Scientist: The target is an N-acetyltransferase from Bacteroidota: MNKEVILNEAEHRFEIQNPEGIAFVEFNLFRNGIVFTHTEVPPALEGNGLAGALAKHVLEYAKAQNWEVLPLCPYIKGYIDRHDEYKSISSLHREK

The starting antibody Fv is: VH: EVQLQQSGAEVVRSGASVKLSCTASGFDINDKFMHWVKQRPEKGLEWIGWIVLSDVTRYVPKFQGKATMTADTSSNTAYLQLSSLTSEDTAVYYCNAAGYKNIGKLVYWGQGTLVTVSA VL: DIVMTQSQKFMSTSVGDRVSITCKASQNIGSRLAWYQQKPGQSPKLMIYSASSRATGVPDRFTGSGSGTDFTLTISNMQSEDLADYFCQQSYNMLYTFGAGTKLELK

Co-folded model of the target and the binder:
């Protein structure tokens, strides 16, 4: 099973591609920031840690860009809830 | 049926404030980006900003301090308040709702609210 | 900010004509472009999204083309009900920007 995360710029999503389907996180950009809007793992790929791999990857990507993160996707928000190292870049987790 | 119903036309004095409303039916405003757009004759359409989750906002820089977007989930209504009005604020103001997927696909527009600022 | 430029403010046309309206982005936006029609006293109506996809109910005579920085809306066999303002909008960035519009009018 492939677990490599790639950036699909044309579709505005980070993807893990397998013959059984594509697990992905959709995003949109705003000035100096990124909105994560939807996470999907095909049923055939569930239970393999792909959503967690995606979440870690996209948050590290945003951190490397010095971007603010708006995690509207419930999975990404929950991931940040559980991983304090990303709270400072999240619009929904940092103190104003 | 999805609809966005905006409040009626306003005539307000320069220096005052006005608060416009946009009431949604057919969907929950907590599930959408609610956008506001200004249109003046000869100047076209200008994006003001968006509000999501009823309290997360982003504004185009020129509207920071001028515009304030809020939402009330109990009435399913988004609001746009404009402060310190001048003649440059005379325009039609539209609300728009966009889903999280296909966010560049802006199908649902309110009918627009004309704001006229008098001296 | 991504600047959207429609170089023609007005275009004179006749029923039956083929009309092409152009829009240029100040940076590569891929296919993240929409076209809107607006008639006097009405809200904007989405015609084309993702550069070339027609919105529901939009006649086949409307086609969108282009990618990157240069985009075109083409109306084949122009009809009298097509007389309106047309403007492009980028959706690459969530604080969307619009072209200034192109008004179609009869010769």
């Amino acid at each position: 099973m492939n677990k490599e995360v790639i950036l699909n710029e044309a579709e505005h999503r980070f993807e893990i591609q397998n013959p059984e389907g594509i697990a992905f996180v959709e995003f949109n950009l705003f000035r100096n920031g990124i909105v994560f809007t939807h996470t999907e793992v095909p049923p055939a790929l569930e239970g393999n840690g792909l959503a967690g791999a995606l979440a870690k990857h996209v948050l590290e990507y945003a951190k490397a860009q010095n971007w603010e993160v708006l995690p509207l996707c419930p999975y990404i928000k929950g991931y940040i809830d559980r991983h304090d190292e990303y709270k400072s870049i999240s619009s929904l987790h940092r103190e104003k | 049926e999805v609809q966005l119903q905006q409040s009626g036309a306003e005539v307000v004095r320069s220096g005052a404030s006005v608060k416009l409303s946009c009431t949604a039916s057919g969907f929950d405003i907590n599930d959408k980006f609610m956008h506001w757009v200004k249109q003046r004759p000869e100047k076209g359409l200008e994006w003001i900003g968006w509000i999501v989750l009823s309290d997360v906002t982003r504004y185009v820089p020129k509207f920071q301090g001028k515009a304030t977007m809020t939402a009330d989930t109990s009435s399913n209504t988004a609001y746009l308040q404009l402060s310190s009005l001048t003649s440059e604020d005379t325009a039609v103001y539209y609300c728009n709702a966009a889903g999280y997927k296909n966010i560049g696909k802006l199908v649902y527009w309110g009918q627009g609210t004309l704001v006229t600022v008098s001296a | 900010d991504i600047v959207m430029t429609q170089s023609q403010k007005f275009m004179s046309t006749s029923v039956g004509d083929r009309v092409s309206i152009t829009c240029k982005a100040s940076q590569n936006i891929g296919s993240r472009l929409a076209w809107y029609q607006q008639k006097p006293g009405q809200s904007p109506k989405l015609m084309i999204y993702s550069a070339s996809s027609r919105a529901t109910g939009v006649p086949d005579r409307f086609t969108g083309s282009g990618s990157g920085t240069d985009f075109t809306l083409t109306i084949s066999n122009m009809q009298s009900e097509d007389l309106a303002d047309y403007f492009c909008q980028q959706s690459y960035n969530m604080l969307y920007t619009f072209g200034a519009g192109t008004k179609l009018e009869l010769k």

Colleague: All the structures and binding effects here are computed predictions, not measurements.

Scientist: Numbering each chain sequentially, with H: for heavy, L: for light and no prefix for the target, what do H:Leu53Ile and H:Ile103Thr do?

Colleague: They are expected to make little difference, so the start remains the baseline. In CDR-H2, H:Ile53 keeps leucine's contact with target Leu92 but loses Leu72. In CDR-H3, H:Thr103 hydrogen-bonds to Asn28, where isoleucine rests against it. The new bond may offset the lost packing.

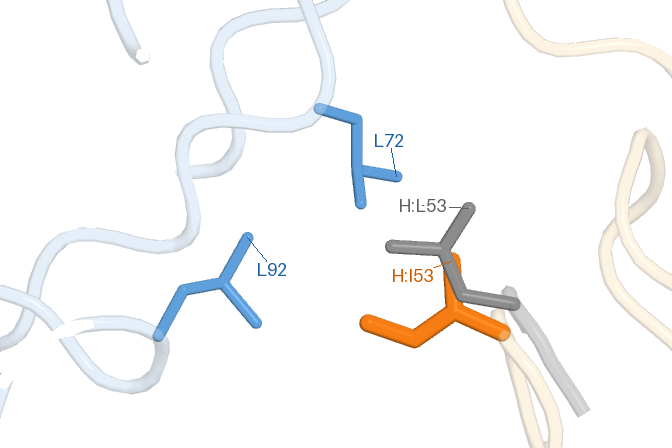
H:Leu53Ile beside target Leu72 and Leu92, with the old side chain gray, the new one orange and target residues blue. Only one of the repeated predictions is pictured each time, with dashes for its possible hydrogen bonds; only those that persist from model to model count as bonds in the text.

Scientist: What about H:Val52Lys with H:Tyr100Asp?

Colleague: That is expected to hurt badly. In the baseline, H:Val52 grazes target Leu70 and Leu72, while H:Tyr100 lies against Thr37 and Leu72. The mutant cannot be placed reliably, so its contacts are unknown, but burying charges beside those leucines is probably costly.

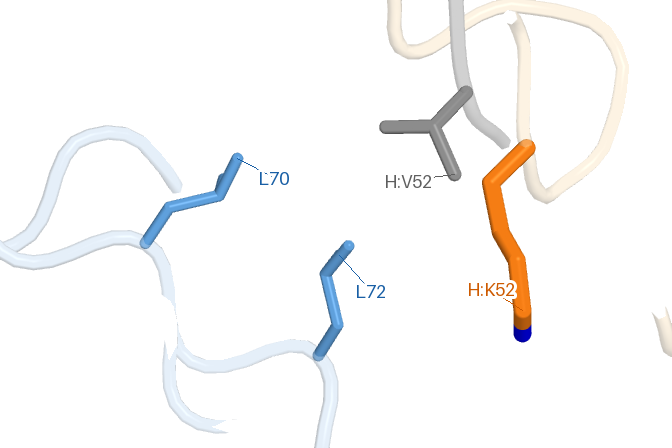
H:Val52Lys with target Leu70 and Leu72.

Scientist: And H:Tyr100Gly with H:Ile103Phe?

Colleague: This pair is expected to hurt. Glycine gives up the tyrosine's contacts with Thr37 and Leu72. The larger H:Phe103 keeps Asn28 and reaches Thr37, but apparently cannot make up for the missing ring against Leu72.

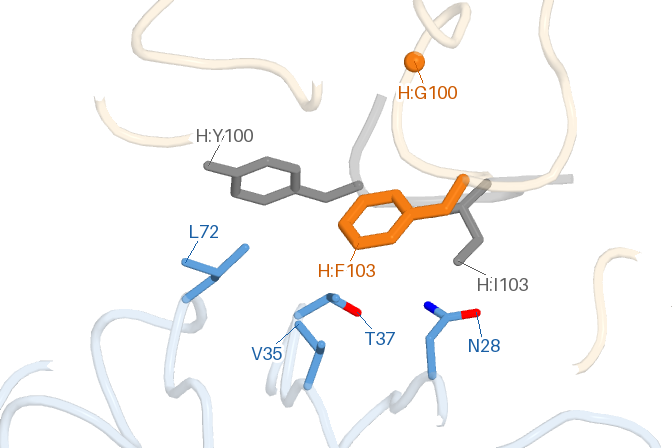
H:Ile103Phe and H:Tyr100Gly with target Asn28, Val35, Thr37 and Leu72.

Scientist: How do H:Phe33Ile and H:Arg58Asp fare?

Colleague: They are expected to help, and this mutant becomes the baseline. H:Ile33, in CDR-H1, meets Leu72 as phenylalanine does. In CDR-H2, H:Asp58 stays against Phe30 but trades arginine's salt bridge to Glu68 and hydrogen bond to Ser91 for a salt bridge to Arg31 and a hydrogen bond to its backbone. That charge pairing may suit the loop better, though neither mutation is tested alone. Elsewhere, H:Ile103 reaches Thr37 and L:Ser31 bonds to Glu11, while H:Leu53 leaves Leu72 and L:Arg32 stops pressing against His12.

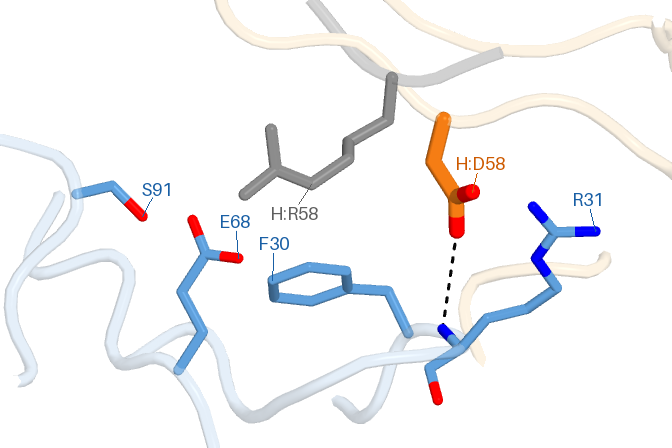
H:Arg58Asp with target Phe30, Arg31, Glu68 and Ser91.

Scientist: In CDR-L1, what happens with L:Ser31Asn and L:Arg32Tyr?

Colleague: They are expected to hurt a great deal. L:Asn31 loses serine's hydrogen bonds to Glu11. L:Tyr32 lies against Glu11 and His12 and still bonds to the Glu11 backbone, but lacks arginine's bond to the His12 backbone. L:Tyr92 also loses a bond to His12. Packing seems a poor substitute for hydrogen bonding along this helix.

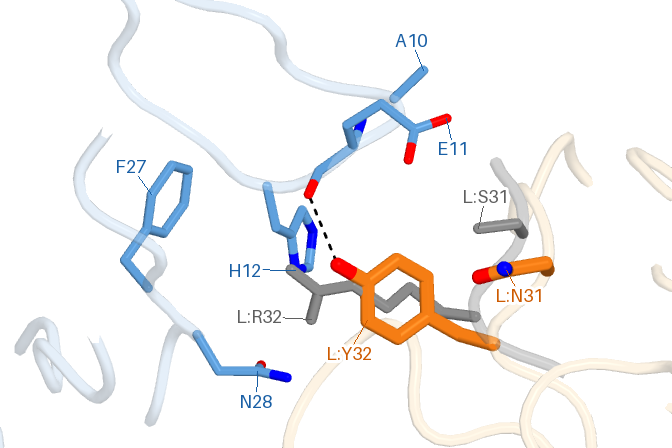
L:Arg32Tyr and L:Ser31Asn with target Ala10, Glu11, His12, Phe27 and Asn28.

Scientist: What of H:Tyr100Leu plus H:Lys101Arg?

Colleague: Together they are expected to hurt. H:Arg101 keeps lysine's contact with His38 and adds a salt bridge to Glu26. However, H:Leu100 only skims Thr37 and Leu72, H:Ile33 loses Leu72, and CDR-L1 sheds bonds to Glu11 and His12. Leaving Leu72 less covered may cost more than the salt bridge returns.

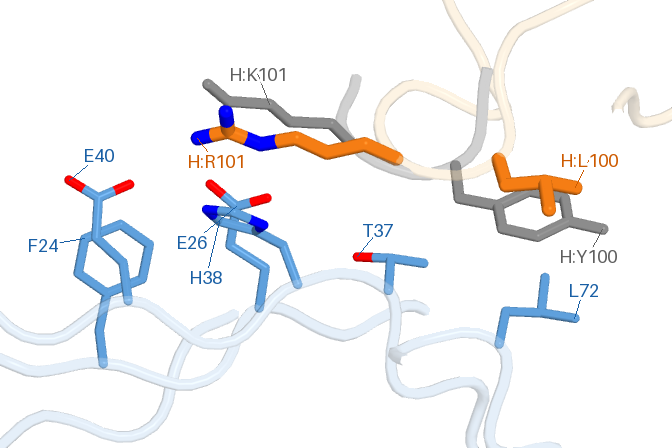
H:Lys101Arg and H:Tyr100Leu with target Glu26, Thr37, His38 and Leu72.

Scientist: And H:Lys101Asp with L:Leu95Pro?

Colleague: This mutant is expected to help, so both mutations join the baseline. H:Asp101 only brushes Glu26, Thr37 and His38, giving up lysine's packing against His38. In CDR-L3, proline loses leucine's faint contact with Arg31. H:Trp50 gains Val35 and L:Arg32 bonds to Asn28, while L:Met94 loses bonds to Asn28 and Leu29 and contact with Phe30. These exchanges don't clearly explain the gain, although proline might stiffen the loop in a useful shape.

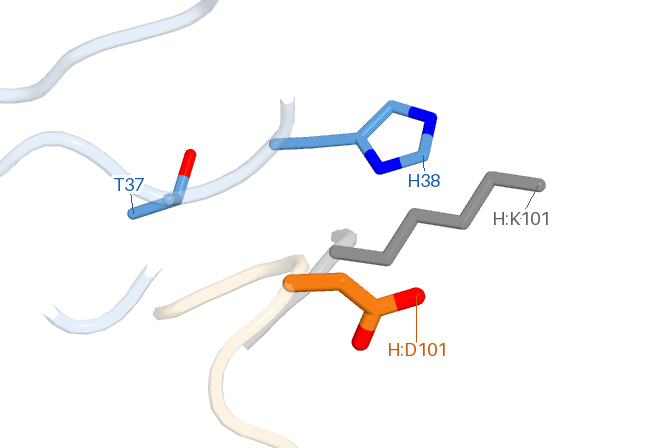
H:Lys101Asp with target Thr37 and His38.

Scientist: What does H:Ile103Thr do alongside L:Asn93Ser?

Colleague: The combination is expected to hurt severely. Threonine again bonds to Asn28, sacrificing isoleucine's packing against Asn28 and Thr37. L:Ser93 grazes Asn28, whereas asparagine grazes His12. H:Trp50 loses Leu70, and L:Arg32 loses its Asn28 bond. Since threonine is tolerated in the earlier mutant, the damage may come from L:Ser93 or from the changed baseline.

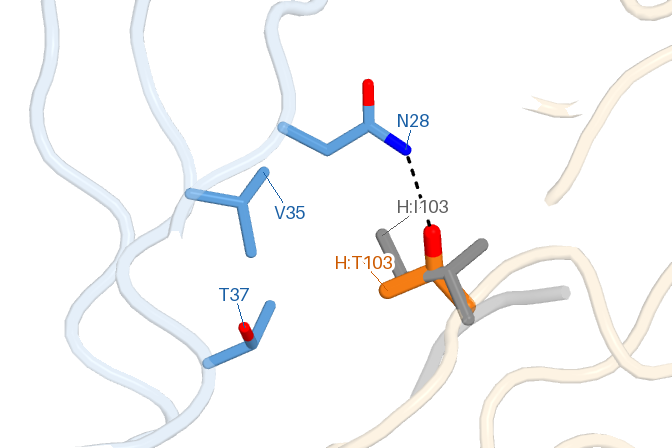
H:Ile103Thr with target Asn28, Val35 and Thr37.

Scientist: How about H:Asp101Glu and L:Ser53Lys?

Colleague: No real change is expected, and the baseline stands. The longer glutamate settles against His38, which aspartate only brushes, so that contact seems to matter little. In CDR-L2, neither L:Ser53 nor L:Lys53 engages the target consistently.

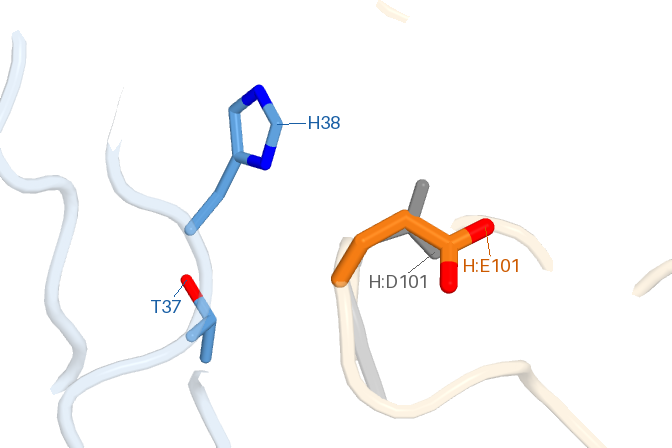
H:Asp101Glu with target Thr37 and His38.

Scientist: In CDR-L3, what follows from L:Ser91Glu and L:Tyr96Arg?

Colleague: They are expected to hurt greatly. In the baseline, both L:Tyr96 and the L:Ser91 backbone hydrogen-bond to Asn28, which their replacements hardly reach. H:Ile103 also loses Asn28, and CDR-L1 loses bonds to the helix. Despite new contacts with Glu26 and Leu29 elsewhere, long charged side chains seem to fit poorly around this neutral amide.

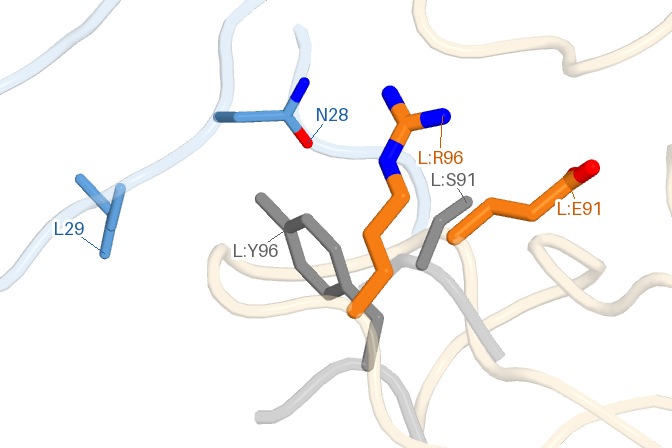
L:Tyr96Arg and L:Ser91Glu with target Asn28 and Leu29.

Scientist: And L:Ile29Asn with L:Tyr96Thr?

Colleague: That mutant is expected to hurt. L:Asn29, like isoleucine, just skims Ala10. Threonine lacks tyrosine's bond to Asn28, presumably because its hydroxyl cannot reach. H:Trp50 also loses Phe30 and Val35, and H:Val52 loses Leu72, which new contacts from H:Val56 and L:Met94 apparently don't repay.

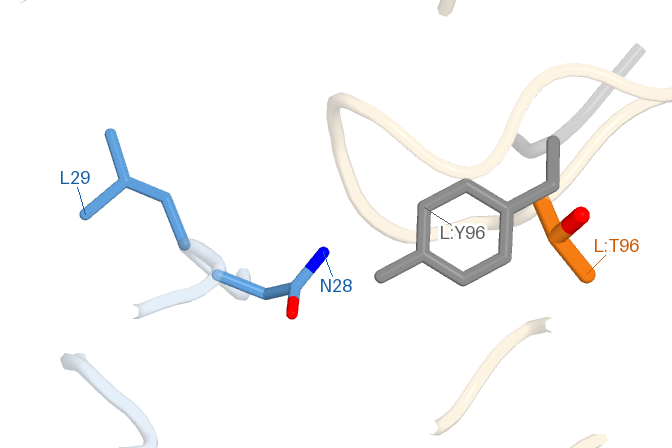
L:Tyr96Thr with target Asn28 and Leu29.

Scientist: What about H:Ile33Gly with L:Tyr96Phe?

Colleague: These mutations are expected to hurt. Glycine removes isoleucine's packing against Leu72, and phenylalanine keeps the ring but lacks the hydroxyl that bonds to Asn28. H:Trp50 exchanges Phe30 for Leu72, and L:Arg32 loses its Asn28 bond. Either mutation could be responsible.

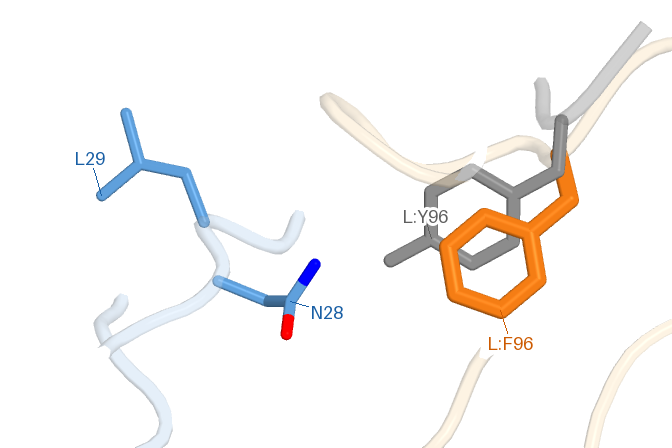
L:Tyr96Phe with target Asn28 and Leu29.

Scientist: How do L:Gly30Arg and L:Tyr92Gln compare with the baseline?

Colleague: They are expected to hurt sharply. Arginine leans on Ala10 but loses glycine's backbone-to-backbone bond with it. L:Gln92 keeps only its backbone bond to His12, whereas tyrosine also covers Ala10 and His12 and bonds through its side chain to His12 and the Glu9 backbone. L:Ser31 and L:Arg32 lose bonds too, suggesting that these helix contacts depend on one another.

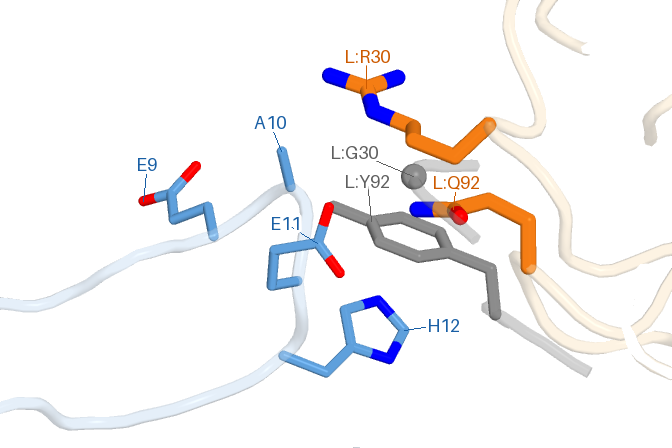
L:Tyr92Gln and L:Gly30Arg with target Glu9, Ala10, Glu11 and His12.

Scientist: And H:Leu53Ile paired with L:Gly30Asn?

Colleague: This is expected to hurt badly. H:Ile53 keeps the Leu92 contact. L:Asn30 bonds through its side chain to Glu11 and the Ala10 backbone, but glycine's backbone bond disappears, as do the L:Ser31 bonds to Glu11 and the H:Val52 contact with Leu72. Because H:Leu53Ile is tolerated earlier, losing glycine is the likelier cause; it may let the loop approach the helix closely.

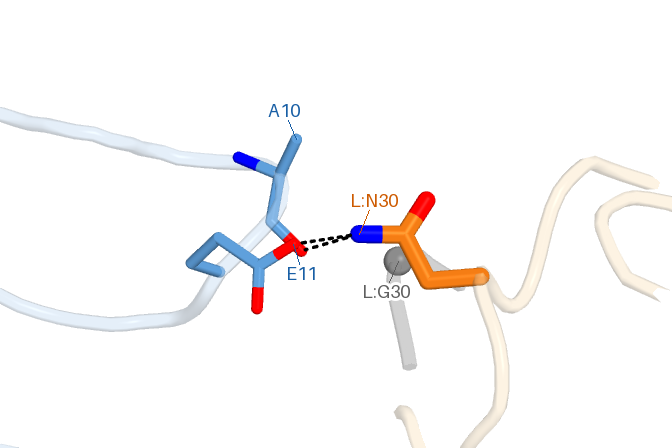
L:Gly30Asn with target Ala10 and Glu11.

Scientist: What do L:Ser31Ile and L:Arg32Leu do?

Colleague: They are expected to hurt a great deal. In the baseline, serine bonds to Glu11, and arginine to Asn28 and the backbones of Glu11, His12 and Phe27. No dependable bound structure emerges for the mutant, plausibly because hydrocarbon side chains cannot supply those bonds.

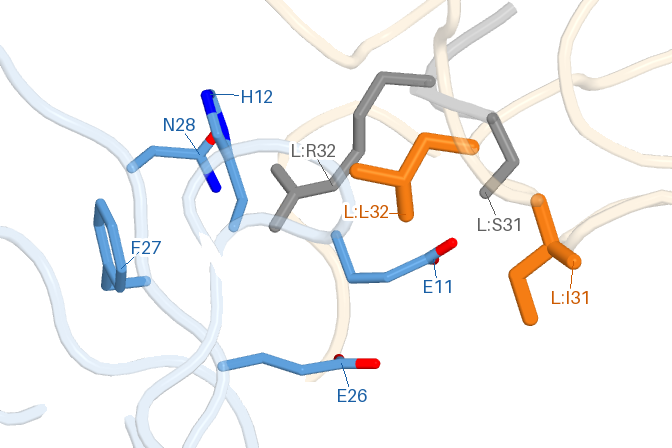
L:Arg32Leu and L:Ser31Ile with target Glu11, His12, Phe27 and Asn28.

Scientist: Which design comes out best?

Colleague: The one carrying H:Phe33Ile, H:Arg58Asp, H:Lys101Asp and L:Leu95Pro, which together are expected to help greatly relative to the start: VH: EVQLQQSGAEVVRSGASVKLSCTASGFDINDKIMHWVKQRPEKGLEWIGWIVLSDVTDYVPKFQGKATMTADTSSNTAYLQLSSLTSEDTAVYYCNAAGYDNIGKLVYWGQGTLVTVSA VL: DIVMTQSQKFMSTSVGDRVSITCKASQNIGSRLAWYQQKPGQSPKLMIYSASSRATGVPDRFTGSGSGTDFTLTISNMQSEDLADYFCQQSYNMPYTFGAGTKLELK

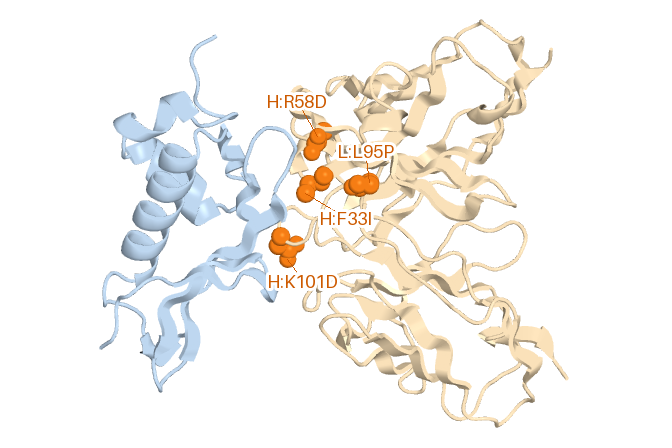
The whole final complex, with the target pale blue, the binder pale orange and side chains that differ from the start as orange spheres.

Scientist: So what does this target want from a binder?

Colleague: Because the mutations come in pairs, single-position preferences are inferences. On the heavy chain, the predictions favor nonpolar cover for target Leu70, Leu72 and their neighbors, from H:Ile33, H:Trp50, H:Val52 and the ring of H:Tyr100. They also favor H:Asp58 facing Arg31, and an acidic residue at H:101 together with L:Pro95.

On the light chain, they favor precise hydrogen bonding: tiny L:Gly30, small polar L:Ser31, the long donor L:Arg32 and aromatic L:Tyr92 against target Glu9 to His12. Target Asn28 is best met by the L:Ser91 backbone and the L:Tyr96 hydroxyl, with H:Ile103 packed alongside.

They argue against charges beside the target's leucines, smaller residues at H:100, bulk at L:30, long charged side chains at L:91 and L:96, and trading the CDR-L1 hydrogen bonds for hydrophobic contact.